Q: What surface of the target does the binder cover?

A: The target is a CobB/CobQ-like glutamine amidotransferase domain-containing protein from an Actinomycetes bacterium. The binder, an antibody Fv, covers a largely helical face with both acidic and hydrophobic patches, plus a neighboring strand and loops. All structures here are computed, and each binding change is a model's estimate rather than a measurement.

Q: The target sequence is: MIKLFSFEPYYFNNNGDQGNLEVVEFLLTEQGIRFKESVTIEDADFVLIGDASKAVMEEYSKQLGKLHKPIAARYKQGLPTLLVGSAYEFFAETLGLQYRQQTRESKFVTTQDGYFGYRNSDKTLPACFVKDAFVATSLFGPVLIKNPELLERIITGLSGKLNLPKTVIELIETIRSQNG

The starting binder is: VH: DVQLQESGPSLVKPSQTLSLTCSVTGDSVTNDRWSWIRKFPGNRLEYMGYVKSNGGAFYNPSLKSRISITRDTSKNQYYLDLNSVTTEDTATYYCANHAGSYWGQGTLVTVSA VL: DIVLTQSPATLSVTPGNSVSLSCRASQSLIFGVHWYQQKSHESPRLLIKAVAILNSGIPSRFSGSGSGTDFTLSINSVETEDFGMYFCQQPFFPPLTFGGGTKLEIK

Computed backbone of the complex, before any changes:
């Protein structure tokens, strides 16, 4: 039974980031793997914290602050995690990253490692920061849908193997050829 | 075998709350995500929201101020409450699991003075 | 919200012939759409998942294809039981949305 956690999914969904969870759940279902939603981050196999407005980040800053320790532990072990946008920025120091303000980038990019997405950020953080199945990104969601390699990291970290139906594999290959 | 059955009033007056129940048999309501979908006259379908396995809910933003989806694990049921209804809320209401593989038969709710 | 536009609104066909139903999305849907059938006085029935994955128990005469913004449901050798409404749905970009439907009717 795989346990999924999403922090305040109604508010931390600025760019449809909950779509990342929908895809993960769909793929688990197609593999015949049961899942349940976790109440706490400590009990979760997969953690999603999406992008939120400045006002929402301020409102939830105390609650997010309680997550520094479990996020640090997940990063150290490379456990399945997705931090998007403002969540990435909030936890950046916990991940050992320093950053400064910069002129806002608002455009589609392909990173040096080949990750594709729409970057909307005024911070100097890397567009994607990845350790095994731990992913933090300024690329707007659903980033996993656009980047099959990141999706594969997360699913493999959850199930220990990736057994996708043939038609899903063909769909992913079509996506890669279109983005190439 | 999973079965879903809607129940509740067929007629609701404007400004009242529309309340429906979905009874689930063949699986525990804690083992899936459970949705409400409605079909308006003219065959337009609208996804209203769902309740998660942990009891949390996700709502269509167009309904956020008026909608509540909850569950009762001891009765193996989940519920729709839609506040402040108008005649535009007249529709056939379906319960379904989130993946769309199991559906109730649907219940027509008319909102009329 | 992602708008799904289905065409044609009505499709008349003689049983035994093949048909294709169109669903166009307002933005690219990388994992595509689901397809549902709804016959008169029945609940929706999931046919196809994520463009082309046939749902359990669905006859092989149903198939799906497409990518980007354009998706197609094909019915090879339509049977009398296939008449009814067909809806596409995008299941991956909340809020989830449905197309307006195509009515498949006997010619």
């Amino acid at each position: 039974m795989i346990k999924l956690f999403s922090f305040e999914p109604y508010y931390f969904n600025n760019n449809g980031d909950q779509g990342n969870l929908e895809v993960v759940e769909f793929l688990l279902t197609e593999q015949g793997i049961r899942f349940k939603e976790s109440v706490t981050i400590e009990d979760a196999d997969f953690v999603l914290i999406g992008d939120a407005s400045k006002a929402v980040m301020e409102e939830y800053s105390k609650q997010l602050g309680k997550l520094h320790k479990p996020i640090a532990a997940r990063y150290k072990q490379g456990l399945p995690t997705l931090l998007v946008g403002s969540a990435y920025e909030f936890f950046a120091e916990t991940l050992g990253l320093q950053y400064r303000q910069q002129t806002r980038e608002s455009k589609f990019v392909t990173t040096q490692d080949g990750y594709f997405g729409y970057r909307n950020s005024d911070k100097t953080l890397p567009a994607c920061f990845v350790k095994d199945a731990f992913v933090a990104t300024s690329l707007f969601g659903p980033v996993l849908i656009k980047n099959p390699e990141l999706l594969e990291r997360i699913i493999t970290g959850l199930s220990g193997k990736l057994n996708l139906p043939k038609t899903v594999i063909e769909l992913i290959e079509t996506i890669r050829s279109q983005n190439g | 075998d999973v079965q879903l059955q809607e129940s509740g009033p067929s007629l609701v007056k404007p400004s009242q709350t529309l309340s429906l129940t979905c009874s689930v048999t063949g699986d525990s309501v804690t083992n899936d995500r459970w949705s409400w979908i409605r079909k308006f006259p003219g065959n337009r379908l609208e996804y209203m929201g769902y309740v998660k396995s942990n009891g949390g809910a996700f709502y269509n933003p167009s309904l956020k101020s008026r909608i509540s989806i909850t569950r009762d694990t001891s009765k193996n049921q989940y519920y729709l409450d839609l506040n402040s209804v108008t005649t535009e809320d007249t529709a056939t209401y379906y319960c379904a699991n989130h993946a769309g593989s199991y559906w109730g038969q649907g219940t027509l709710v008319t909102v009329s003075a | 919200d992602i708008v799904l536009t289905q065409s044609p609104a009505t499709l008349s066909v003689t049983p035994g012939n093949s048909v294709s139903l169109s669903c166009r999305a307002s933005q690219s849907l990388i994992f595509g759409v689901h397809w549902y059938q709804q016959k008169s006085h029945e609940s929706p029935r999931l046919l196809i998942k994520a463009v082309a994955i046939l749902n359990s128990g669905i006859p092989s005469r149903f198939s799906g294809s497409g990518s980007g913004t354009d998706f197609t449901l094909s019915i090879n050798s339509v049977e009398t039981e296939d008449f009814g409404m067909y809806f596409c749905q995008q299941p991956f970009f909340p809020p989830l949305t449905f197309g307006g439907g195509t009515k498949l009717e006997i010619k």

How are residues labeled?

A: H: and L: mark the binder's heavy and light chains, each numbered sequentially. Target residues have no prefix. Each candidate is built on the running best and compared with it.

Q: What does H:N54T do? This CDR-H2 asparagine rests against E37.

A: Predicted binding stays about level, so the starting design remains the running best. Threonine touches E37, S38 and V39, while H:K64 loses contact with Y10. The gain and loss may offset each other.

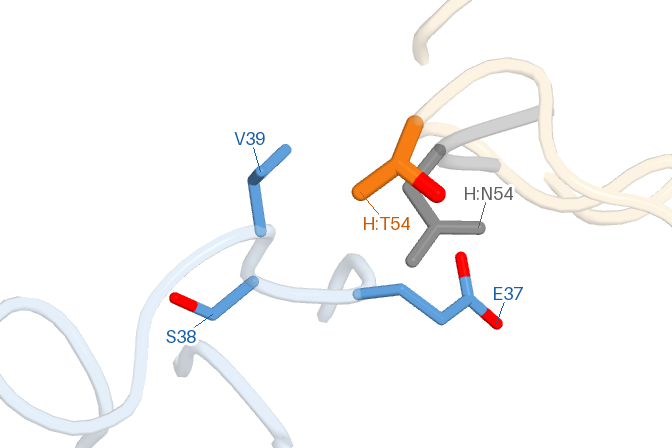
H:N54T beside E37, S38 and V39, with the old side chain gray, the new one orange and target residues blue. In every panel, a dashed line is a polar contact in that particular model; a bond that most other predictions lack is treated as absent in the text.

Q: And L:P91T, at a CDR-L3 proline that only grazes E22?

A: It is predicted to weaken binding sharply, and no reliable bound arrangement emerges. So faint a contact cannot explain that. Proline restricts the backbone, so it may hold the neighboring L:F92 and L:F93 in place.

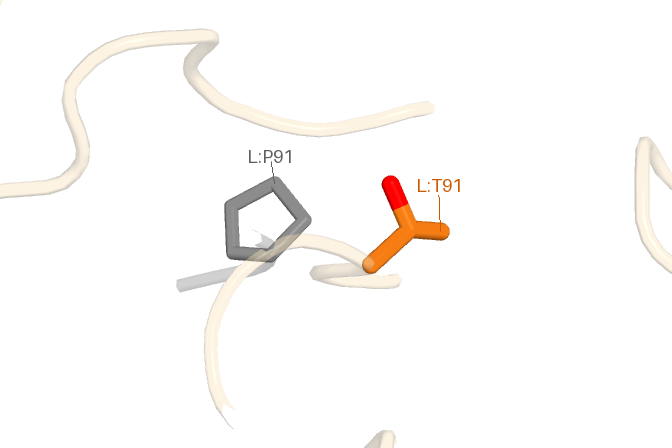
L:P91T, with no target residue near enough to draw.

Q: H:F58M changes a CDR-H2 phenylalanine that brushes P9 and N13. How does it fare?

A: This mutation is predicted to strengthen binding and enters the running best. Methionine settles against P9 and Y10, and H:N31 gains a hydrogen bond to K36. A flexible side chain probably fits this target loop better than a rigid ring.

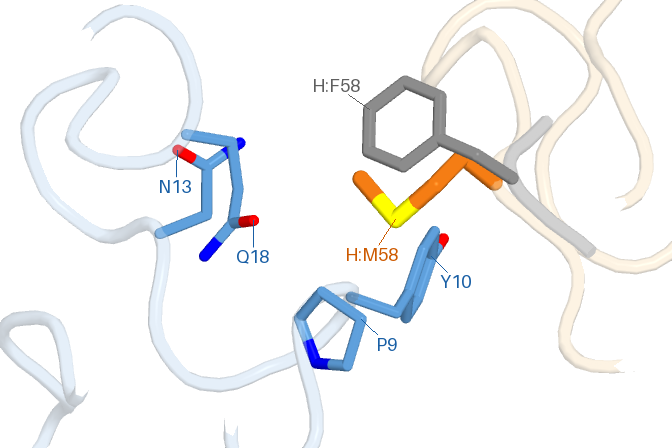
H:F58M with P9, Y10, N13 and Q18.

Q: What about L:F92V with L:F93Y? In CDR-L3, L:F92 lies against E22, V23 and F26, and L:F93 against P142 and I145.

A: Together they are predicted to weaken binding greatly. The model cannot place the binder with confidence. Valine may leave a gap, and tyrosine may push a hydroxyl into nonpolar surroundings, but their effects cannot be separated.

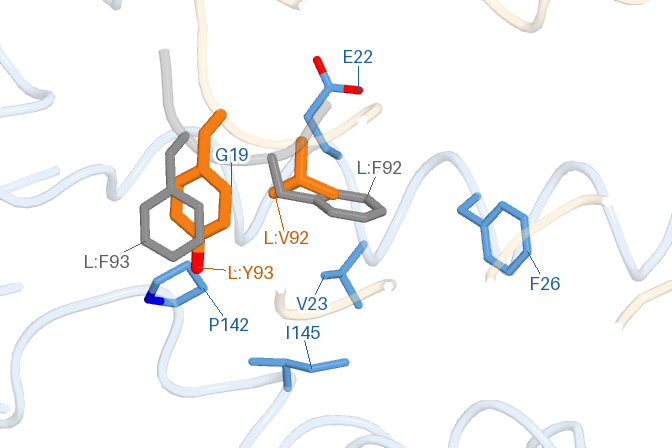
L:F92V and L:F93Y with G19, E22, V23, F26, P142 and I145.

Q: L:A50, in CDR-L2, sits against F26. What happens with L:A50Q?

A: Predicted binding weakens markedly, and the binder shifts. Glutamine only skims L27, E30 and the stretch around V168. Contacts form with R34, but H:R33 and H:Y50 lose their bonds to E22. There seems to be too little room beside F26 for a long polar side chain.

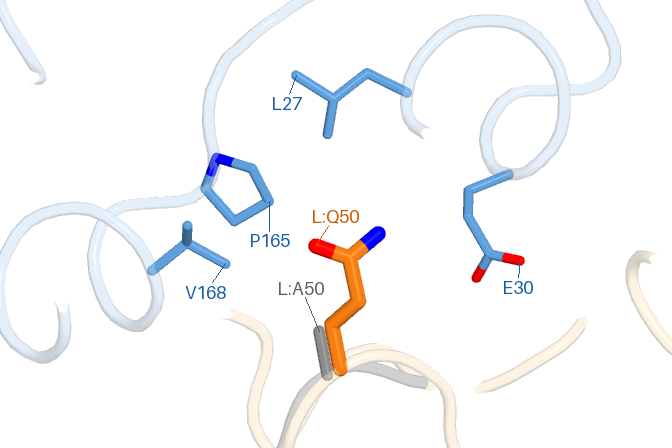
L:A50Q near L27, E30, P165 and V168, with the old binder overlaid on the new pose.

Q: H:R33, in CDR-H1, forms salt bridges with E22 and E25 and touches E37. What does H:R33M give?

A: A large predicted weakening of binding. The binder moves, methionine rests on F35, and H:Y50 also loses its hydrogen bond to E22. Methionine keeps much of arginine's length without its charge, suggesting that charge anchors this acidic patch.

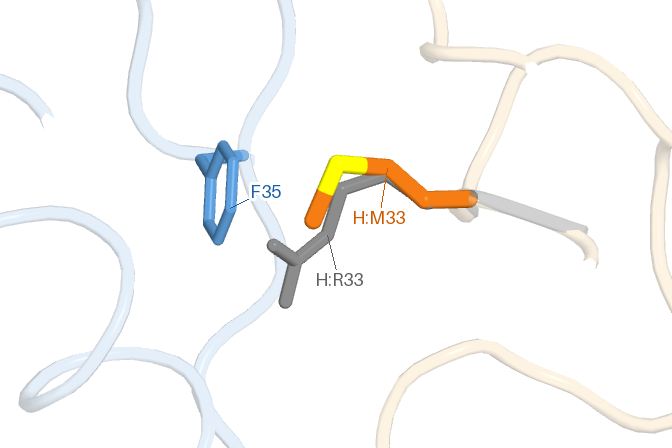
H:R33M beside F35, with the old binder overlaid on the new pose.

Q: How about L:I53H? This CDR-L2 isoleucine nestles against F26 and V168.

A: Binding is predicted to weaken severely, with no dependable placement to inspect. Histidine's flat, polar ring is probably a poor substitute for branched hydrocarbon between these nonpolar residues.

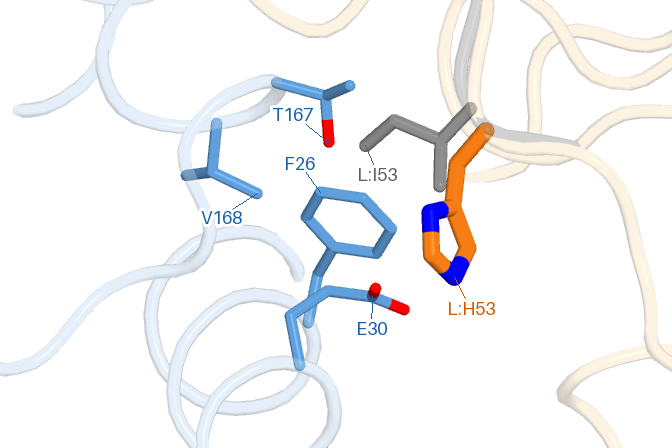
L:I53H overlaid on the earlier design's pose, with F26, E30, T167 and V168.

Q: L:F31, in CDR-L1, contacts V23, I145, L151, L171 and I175. What follows from L:F31D?

A: It is predicted to weaken binding drastically, leaving the binder's position uncertain. Those target residues form a hydrophobic pocket. Aspartate would leave much of it empty and bury a charge without a partner.

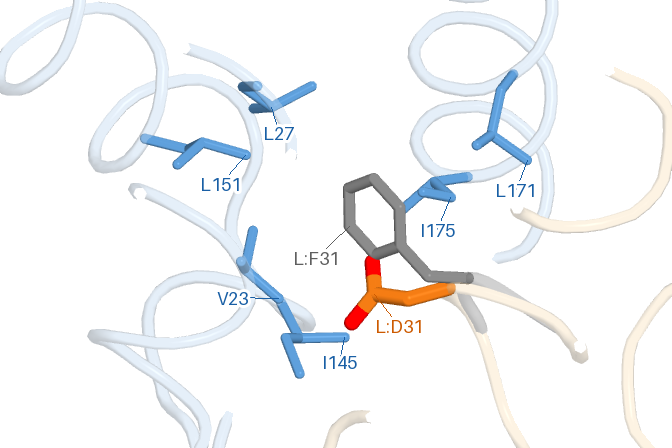
L:F31D overlaid on the earlier design's pose, with V23, L27, I145, L151, L171 and I175.

Q: Another candidate pairs H:Y50P with L:F92Y. H:Y50, in CDR-H2, hydrogen-bonds to E22, and L:F92 lies against E22, V23 and F26. What is the result?

A: The pair is predicted to weaken binding heavily, and no trustworthy complex results. Proline removes the hydrogen-bonding group and could distort the backbone, while the hydroxyl added to L:F92 could crowd the helix. Either or both may be responsible.

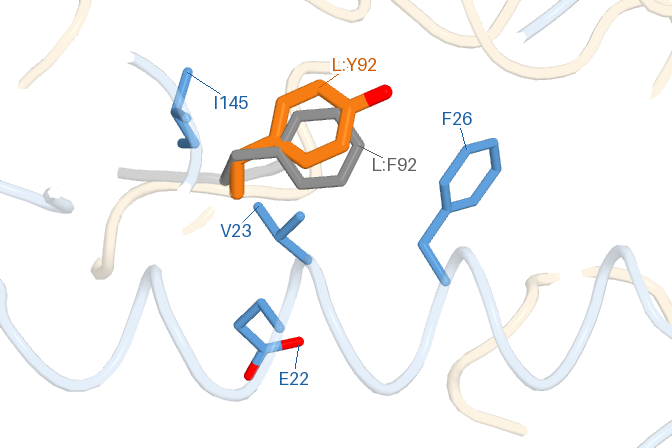
L:F92Y with E22, V23, F26 and I145.

Q: And H:K52R with L:L96R? The CDR-H2 lysine touches E37, and the CDR-L3 leucine has no consistent target contact.

A: Predicted binding strengthens, and both mutations carry forward. H:R52 forms a salt bridge with E37 and reaches P9. L:R96 pairs with E22, although H:Y50 loses its hydrogen bond there. Both arginines plausibly suit the acidic surface, but their separate shares are unknown.

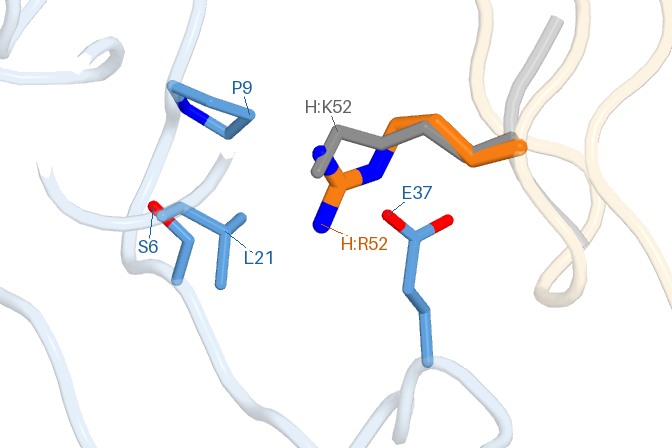
H:K52R with S6, P9, L21 and E37.

Q: What does L:I53H do on this running best, where the isoleucine still meets F26 and V168?

A: Again it is predicted to weaken binding greatly, and the model finds no convincing placement. The added salt bridges apparently cannot make up for disturbing this hydrophobic contact.

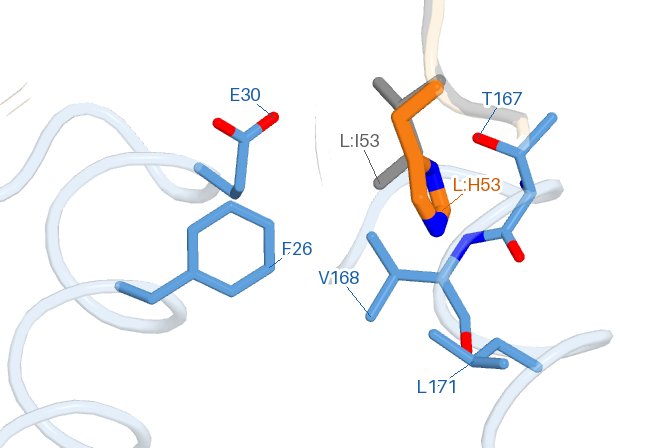
L:I53H overlaid on the earlier design's pose, with F26, E30, T167, V168 and L171.

Q: H:R52 touches P9 and makes a salt bridge with E37. What about H:R52H?

A: Predicted binding becomes much weaker. Histidine still touches both residues, but a hydrogen bond replaces the salt bridge. H:R33 also loses F35, and H:N54 loses a hydrogen bond to the backbone of S38. Lysine and arginine both fit here, so a long, positively charged side chain likely matters.

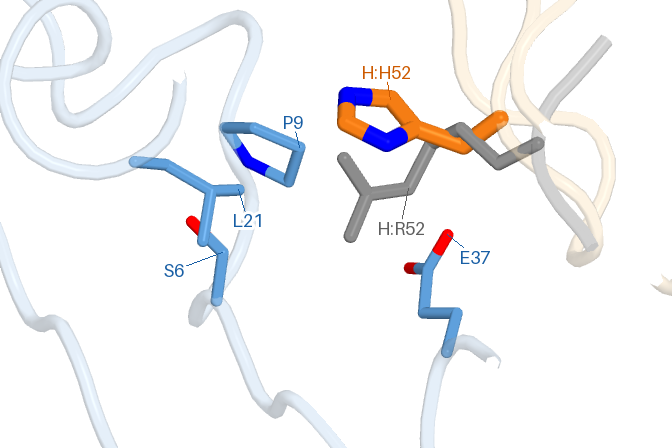
H:R52H with S6, P9, L21 and E37.

Q: L:I30, in CDR-L1, leans on I145, K146 and I175. How does L:I30G fare?

A: It is predicted to strengthen binding and joins the running best. Glycine makes only glancing contact with I145, L171 and I175, while L:F92 now reaches I145. Removing bulk may let the nearby aromatic rings seat better, though the contacts only partly explain the gain.

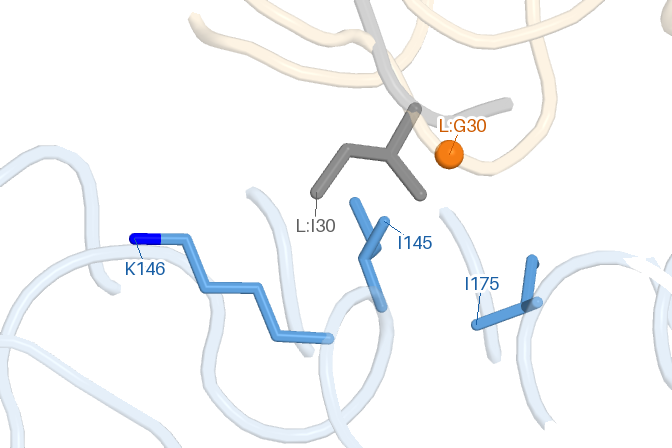
L:I30G with I145, K146 and I175.

Q: H:Y50 now only grazes E22. What comes of H:Y50R?

A: Predicted binding is essentially unchanged, so the running best keeps its tyrosine. Arginine forms a salt bridge with E22, and L:S67 gains a hydrogen bond to Q178. Since E22 already pairs with H:R33 and L:R96, further positive charge may add little.

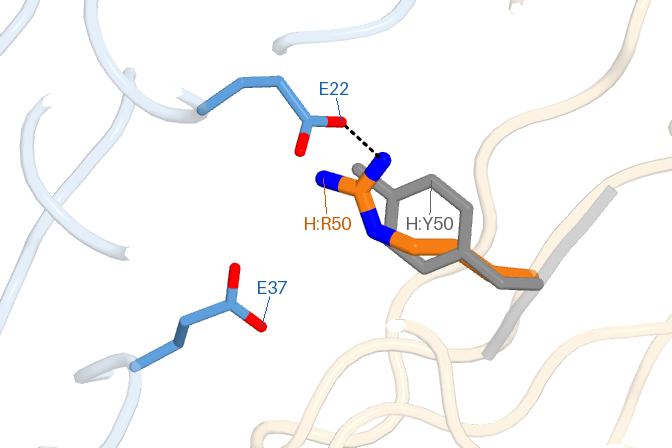
H:Y50R with E22 and E37.

Q: Which design is best overall?

A: The one carrying H:K52R, H:F58M, L:I30G and L:L96R. It is predicted to bind far more strongly than the start, and its interface is modeled with confidence.

Its sequence is: VH: DVQLQESGPSLVKPSQTLSLTCSVTGDSVTNDRWSWIRKFPGNRLEYMGYVRSNGGAMYNPSLKSRISITRDTSKNQYYLDLNSVTTEDTATYYCANHAGSYWGQGTLVTVSA VL: DIVLTQSPATLSVTPGNSVSLSCRASQSLGFGVHWYQQKSHESPRLLIKAVAILNSGIPSRFSGSGSGTDFTLSINSVETEDFGMYFCQQPFFPPRTFGGGTKLEIK

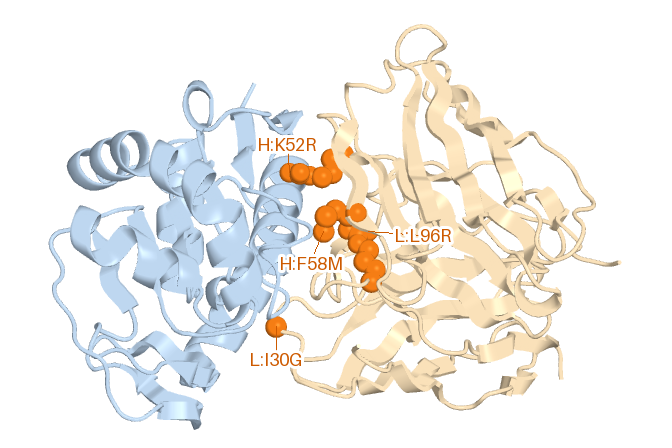
The whole final complex, with the target pale blue, the binder pale orange and side chains that differ from the start as orange spheres.

Q: What does this target want from a binder?

A: On the acidic side, the predictions favor long, positive side chains: H:R33 against E22 and E25, H:R52 against E37, and probably L:R96 against E22. Flexible H:M58 suits P9 and Y10.

On the hydrophobic side, they favor aromatic L:F31 in the pocket between V23, I145 and L171, and nonpolar L:I53 against F26 and V168. L:F92 and L:F93 appear worth keeping, though they change only in paired mutations. Small residues suit L:A50 and L:G30, and L:P91 may preserve the loop's shape.

They argue against putting charged or polar groups into the hydrophobic patch, crowding F26, or removing the positive charges that face the glutamates. Yet another salt bridge to E22 brings no clear predicted benefit.